The target was a DUF4825 domain-containing protein from Porphyromonas.

Target sequence: MNRKSTKEQTADAFIYKFKTPYVGDNTKVIGIVDNLEYPDGLKYSSIEIKSKDLTLLVKMKQRKNVERDKLFRDAVMTFALIDNLKSLRYVNSITNEIIATFNRDEVNQMLKKNYLQIPVSSATQLQV

Starting minibinder: MAELTPREREDLADFYEEIVEREGPGSADEEAAREVLASLRFFRRNPERVEMDFDDAFAAYAEFLLAALGVPPEERERRAEALRRRFEARRRR

Structure prediction before any mutation:
Amino acid sequence: MNRKSTKEQTADAFIYKFKTPYVGDNTKVIGIVDNLEYPDGLKYSSIEIKSKDLTLLVKMKQRKNVERDKLFRDAVMTFALIDNLKSLRYVNSITNEIIATFNRDEVNQMLKKNYLQIPVSSATQLQV
Amino acid sequence: MAELTPREREDLADFYEEIVEREGPGSADEEAAREVLASLRFFRRNPERVEMDFDDAFAAYAEFLLAALGVPPEERERRAEALRRRFEARRRR
């Protein structure tokens, strides 16, 4: 009996098809940011890749203020899917103001304090 | 540097497309080669969606191409330098 579905039945398995070792892999990175759900009031517009700095900027069209904590799950998934990503910034695409900044080391620290880790193989690790 | 110029974007895309078309068949996993070509088409057509300076863009596509060709990670830096020399030689023509 096949008691567990393959990747096809798990919604998170689909986004892991965009997993990449490198933040400079622009199509995979675009695939990731296109397939994440963002909080109401933010809509993904474009990215900037600073591959030498291991930094990704996600430029958002912002309709209203959004709390930074609402972006945390999106940030964790972005770090999970881009192996060498060190810094992630969500910015307003019009004003260039920072909406939120996340660093991998700090995200790792926060998750570890809650007996979690960045879900490098499956999003189900976050569903504990 | 700020933005890629349109000429730089076209030159970079042309360079990598030629390599994939010439060296991809028989060497690369065919789906991986198709993904590189799709990425280059997106990159050429959507300058507003992905911003990178030239050096970041060149390095990104070197990694993508070399991975598609099955080059081990430990050889990729050396091979990327070789790609850069090929690109510079091509531009002088």

Every structure and binding outcome here was computed, and nothing was measured.

The first step changed the starting binder, the initial reference, from D to K at position 55 and D to G at position 56. D55 had grazed target K52, while D56 had rested against target K50 and hydrogen-bonded to S51 and K52. Given both substitutions, the binder was predicted to bind far worse. No reliable bound arrangement emerged, possibly because glycine removed a polar anchor and loosened the third helix, though the lysine may have contributed.

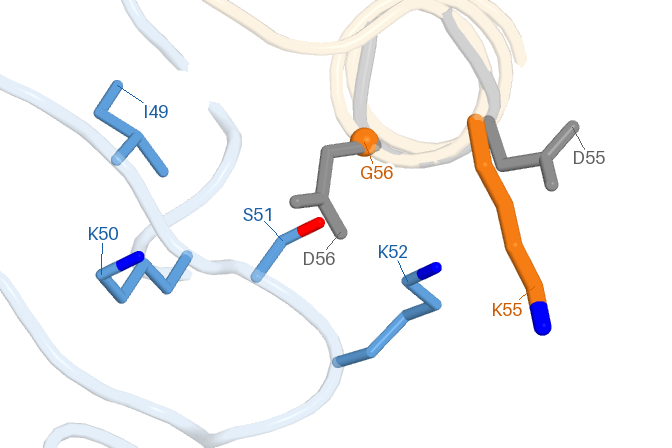
D to K at position 55 and D to G at position 56, old side chains gray and new orange, with target I49, K50, S51 and K52 in blue. Only one of the repeated predictions is pictured each time, with dashes for its possible hydrogen bonds; the text follows the consensus of the predictions, so the two can differ.

Next came V to F at position 50, a loop residue nestled against target N26, I30, I47 and I49. Introduced into the reference, it produced a large loss in predicted binding. The binder's placement became uncertain, suggesting that this mostly hydrophobic patch had no room for a ring.

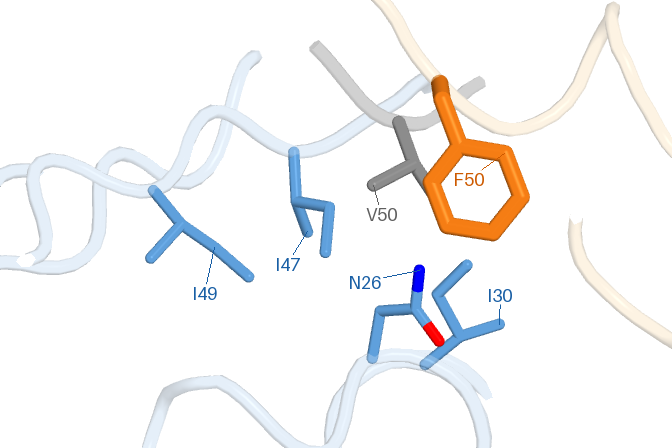
V to F at position 50, with target N26, I30, I47 and I49.

The third step paired R to Q at position 49 with V to T at position 50. Beside the valine's patch, R49 had formed a salt bridge with target D34 and hydrogen bonds with Y44 and the I47 backbone. The modelled interaction suffered greatly, leaving no dependable complex. Lost charge, a hydroxyl among hydrophobic residues, or both could have been responsible.

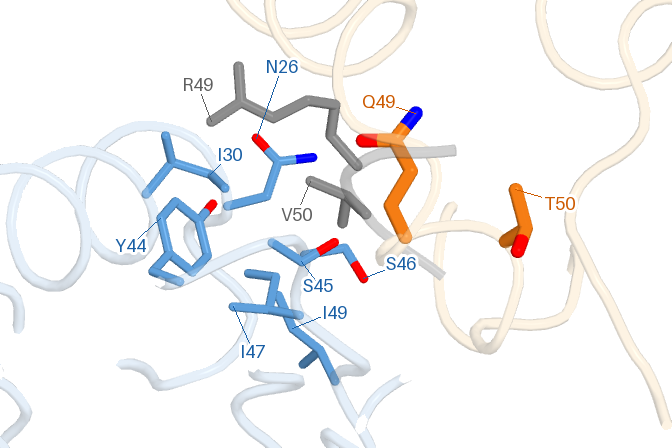
R to Q at position 49 and V to T at position 50, with target I30, Y44, I47 and I49.

The fourth step combined S to Y at position 39 with D to E at position 55. S39, in the second helix, had hydrogen-bonded to target N26 and touched T27; D55 had only brushed target K52. The pair presumably made the binder far inferior to the reference. Its contacts could not be trusted, and tyrosine's bulk was one possible cause.

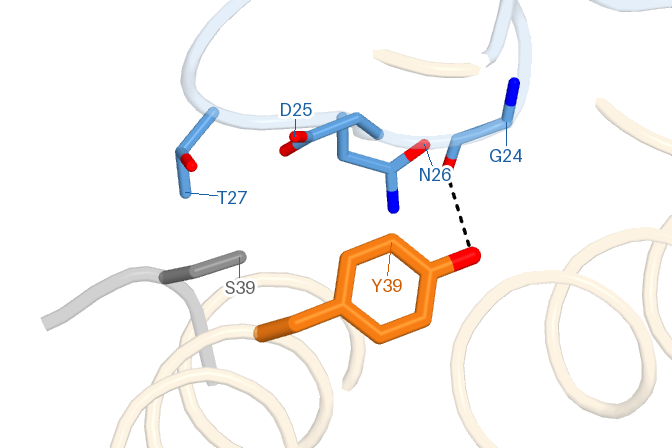
S to Y at position 39, with target G24 through T27.

The fifth step was F to L at position 42, where the ring had leaned on target I30. As a result, predicted affinity roughly held, and the reference stayed. Leucine touched target N26, T27 and I30, so aromaticity seemed dispensable.

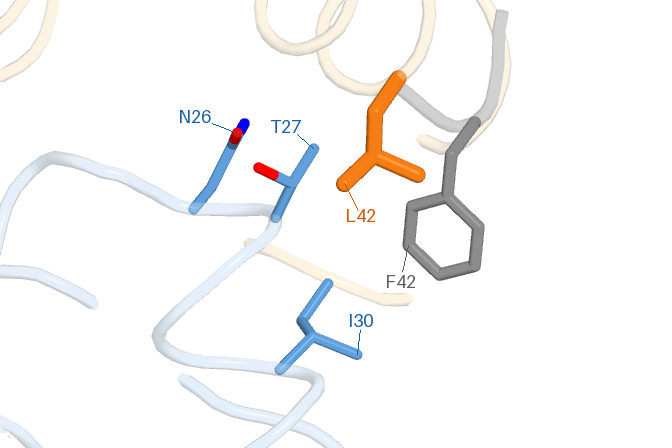
F to L at position 42, with target N26, T27 and I30.

Then came R to P at position 49 and D to S at position 56, replacing the partners of target D34 and S51. In this model, the pair appeared to leave the binder much worse at binding. No convincing complex formed. Proline lacks arginine's charge and backbone NH, and serine is shorter than aspartate, so either might have mattered.

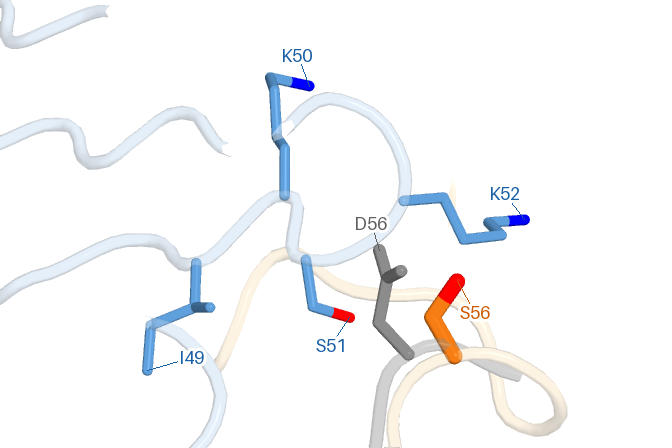
D to S at position 56, with target I49 through K52.

The seventh step tried S to Y at position 39 alone, replacing the serine beside target N26 and T27. Given this substitution, the binder was expected to bind far worse. It again found no reliable placement, probably through crowding, so tyrosine alone could account for the fourth step's result.

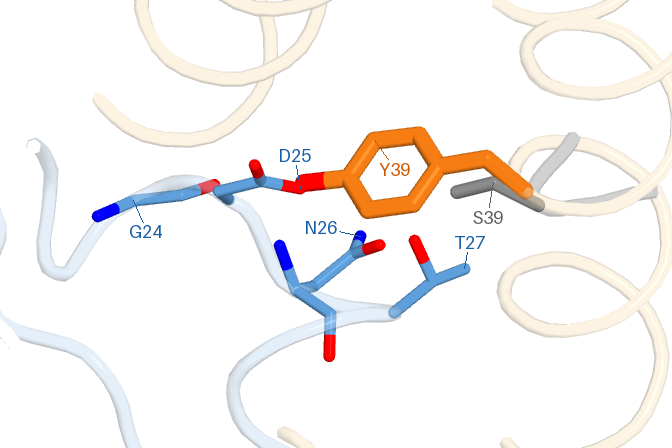
S to Y at position 39, with target G24 through T27.

The eighth step changed that same partner of target N26 and T27, from S to N at position 39. Introduced into the reference, it produced a large gain in predicted binding, and the variant became the new reference. N39 hydrogen-bonded to target D25, N26 and T27, while binder A59 gained contact with target K52. A compact amide that both donates and accepts hydrogen bonds probably reached further than serine without crowding like tyrosine.

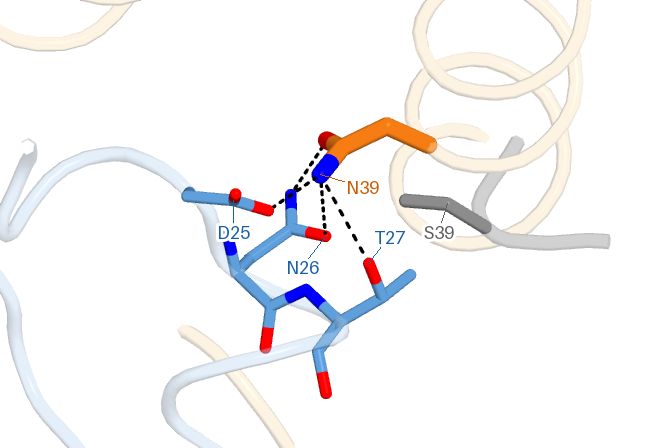
S to N at position 39, with target D25, N26 and T27.

The ninth step joined E to L at position 3 with F to Q at position 64. E3 had made no lasting contact, and F64, in the third helix, had lain against target D25. The modelled interaction benefited greatly, and both substitutions entered the reference. L3 only skimmed target E48, whereas Q64 met target Y22 and hydrogen-bonded to the G24 backbone. Binder N39 now bonded to target N26 through its own backbone. Glutamine plausibly suited this polar surface better, although neither substitution was tested alone.

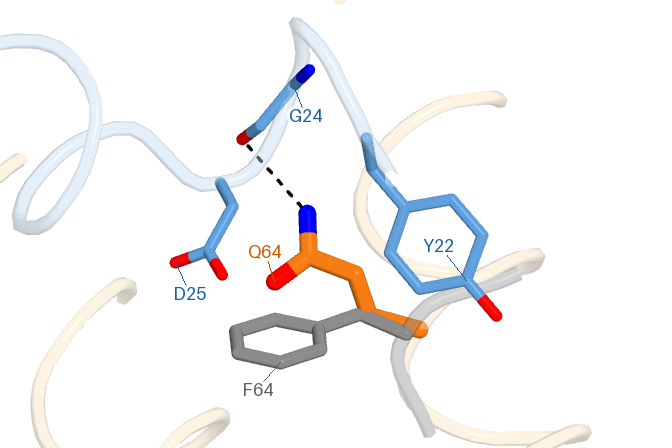
F to Q at position 64, with target Y22, G24 and D25.

Next was M to F at position 52, a loop residue resting on target I49. It presumably made the binder inferior to the reference. The ring touched target G24, I49 and S51, and binder R49 regained a hydrogen bond to target Y44, but binder E35 lost its salt bridge to target K28. The rigid ring may have shifted the binder, trading a distant contact for local ones.

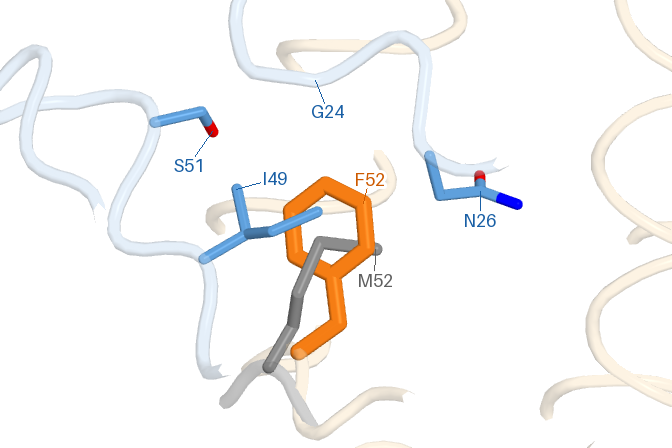
M to F at position 52, with target G24, N26, I49 and S51.

The eleventh step made F to T at position 42 and D to E at position 56. F42 had covered target T27 and I30, and D56 had engaged target K50, S51 and K52. As a result, predicted affinity fell sharply. No trustworthy arrangement remained; threonine may have offered too little hydrophobic surface, or glutamate may have overreached its backbone partners.

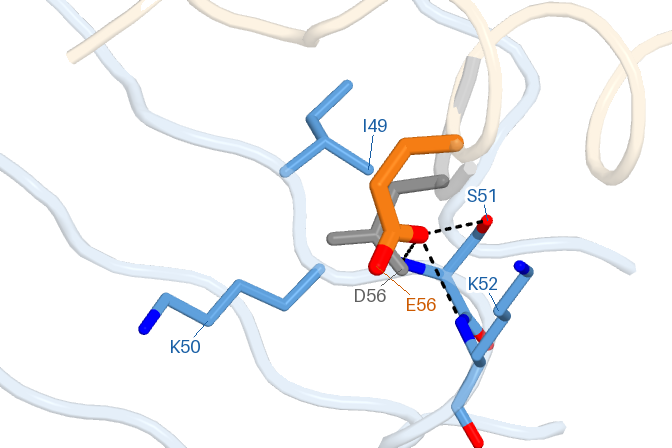
D to E at position 56, with target I49 through K52.

The twelfth step, F to Y at position 42, added a hydroxyl to the ring lying on target T27 and I30. In this model, it appeared to leave binding about the same, and it was not kept. Tyrosine preserved both contacts, and binder R49 bonded to target Y44. Like leucine, it probably supplied enough nonpolar surface.

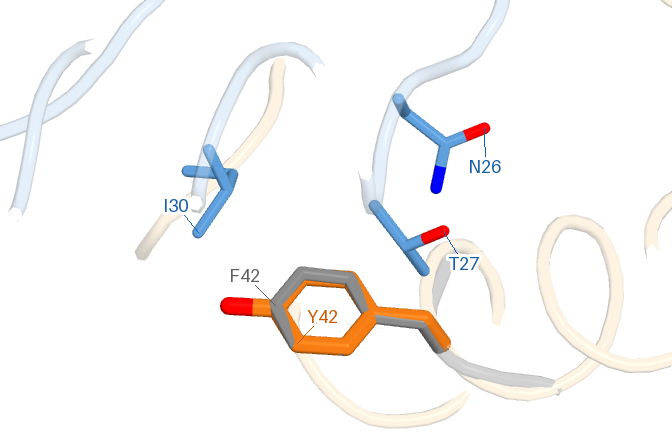
F to Y at position 42, with target N26, T27 and I30.

Then came L to T at position 3 and M to S at position 52. L3 had brushed target E48, and M52 had touched target I49. Given these substitutions, the binder was predicted to bind far worse. T3 made no steady contact, S52 hydrogen-bonded to the target's I49 backbone, and binder D56 lost its bond to the target's S51 backbone. The new bond probably could not replace hydrophobic packing, though position 3 may have contributed.

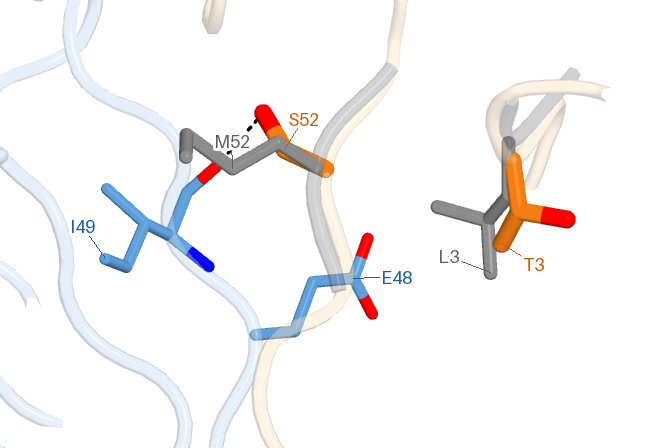
L to T at position 3 and M to S at position 52, with target E48 and I49.

The fourteenth step paired E to H at position 51 with M to F at position 52. E51 had made backbone hydrogen bonds with target I47 and I49 and a salt bridge with K59, while sitting near the like-charged E48; M52 had met target I49. The pair presumably left the binder on par with the reference, which stayed. H51 kept the backbone bonds, hydrogen-bonded to target S46 and touched I47, E48 and K59, while F52 touched only target I49. Histidine may have offset the phenylalanine's cost by easing charge repulsion.

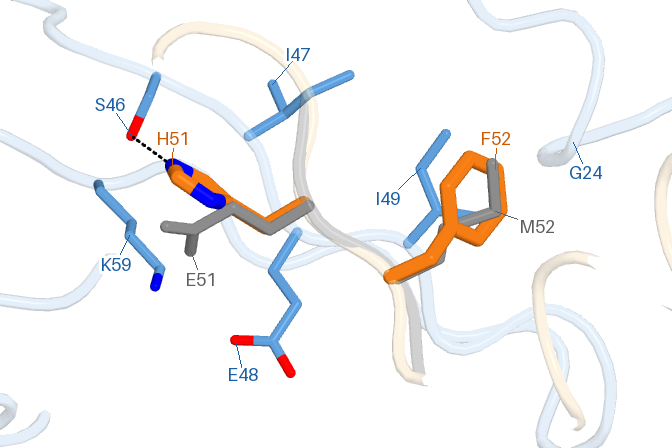
E to H at position 51 and M to F at position 52, with target S46 through I49 and K59.

Next, L to R at position 3 accompanied M to F at position 52, replacing a faint contact with target E48 and the methionine on target I49. As a result, computed affinity decreased. R3 found no lasting partner, and F52 touched target G24, I49 and S51. This resembled phenylalanine alone, suggesting that arginine added little.

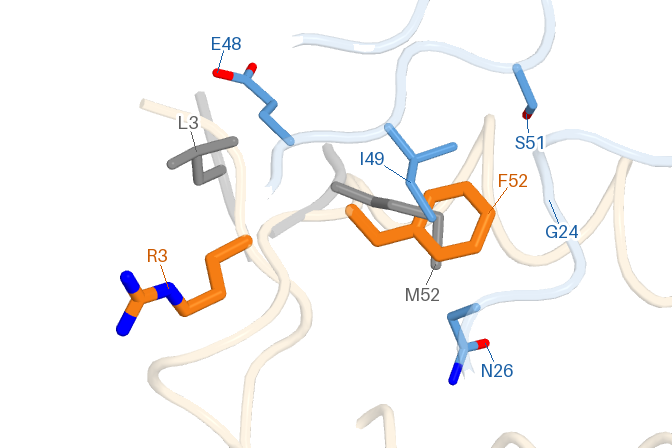
L to R at position 3 and M to F at position 52, with target G24, E48, I49 and S51.

The sixteenth step made E to M at position 35 and E to L at position 51, whose glutamates had formed salt bridges with target K28 and K59, respectively. In this model, the pair appeared to leave the binder worse at binding. M35 had no steady contact, while L51 kept the backbone bonds and lay against target E48 and K59. Losing one or both charge pairs was the likely cost.

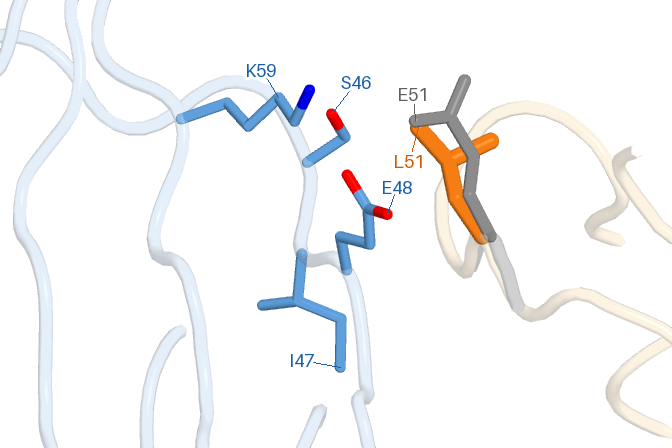
E to L at position 51, with target S46, I47, E48 and K59.

The seventeenth step was A to S at position 59, where the third helix touched target K52. The predicted interaction was essentially unaffected, and the reference stayed. Serine kept that contact, its hydroxyl apparently adding little.

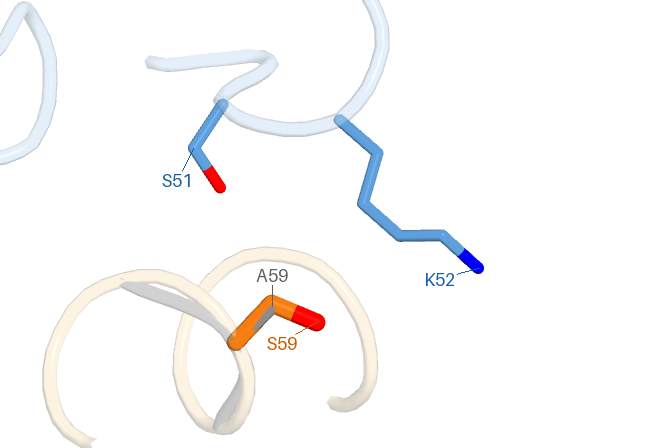
A to S at position 59, with target S51 and K52.

The best design carried E to L at position 3, S to N at position 39 and F to Q at position 64. It had a confidently modelled interface and was predicted to bind far better than the start.

Final sequence: MALLTPREREDLADFYEEIVEREGPGSADEEAAREVLANLRFFRRNPERVEMDFDDAFAAYAEQLLAALGVPPEERERRAEALRRRFEARRRR

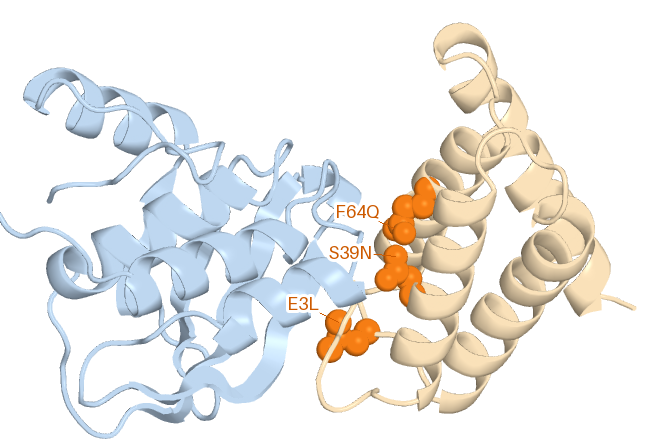
The final complex, target pale blue and binder pale orange, with side chains changed from the start as orange spheres.

Overall, the predictions favored amides facing the target's Y22 to T27 stretch: asparagine at binder position 39 and, less certainly, glutamine at 64. They favored a binder loop that paired its backbone with target I47 and I49, with R49 opposite target D34, a compact hydrophobic V50 and a flexible M52. They also favored keeping binder D56 beside target S51 and K52, and binder E35 and E51 opposite target lysines, although these charged residues were only changed in paired substitutions and histidine seemed acceptable at 51. Binder position 42 accepted F, L or Y, and 59 accepted A or S. The clearest things to avoid were aromatic rings at 39 and 50, followed by phenylalanine alone at 52 and probably a small polar residue there.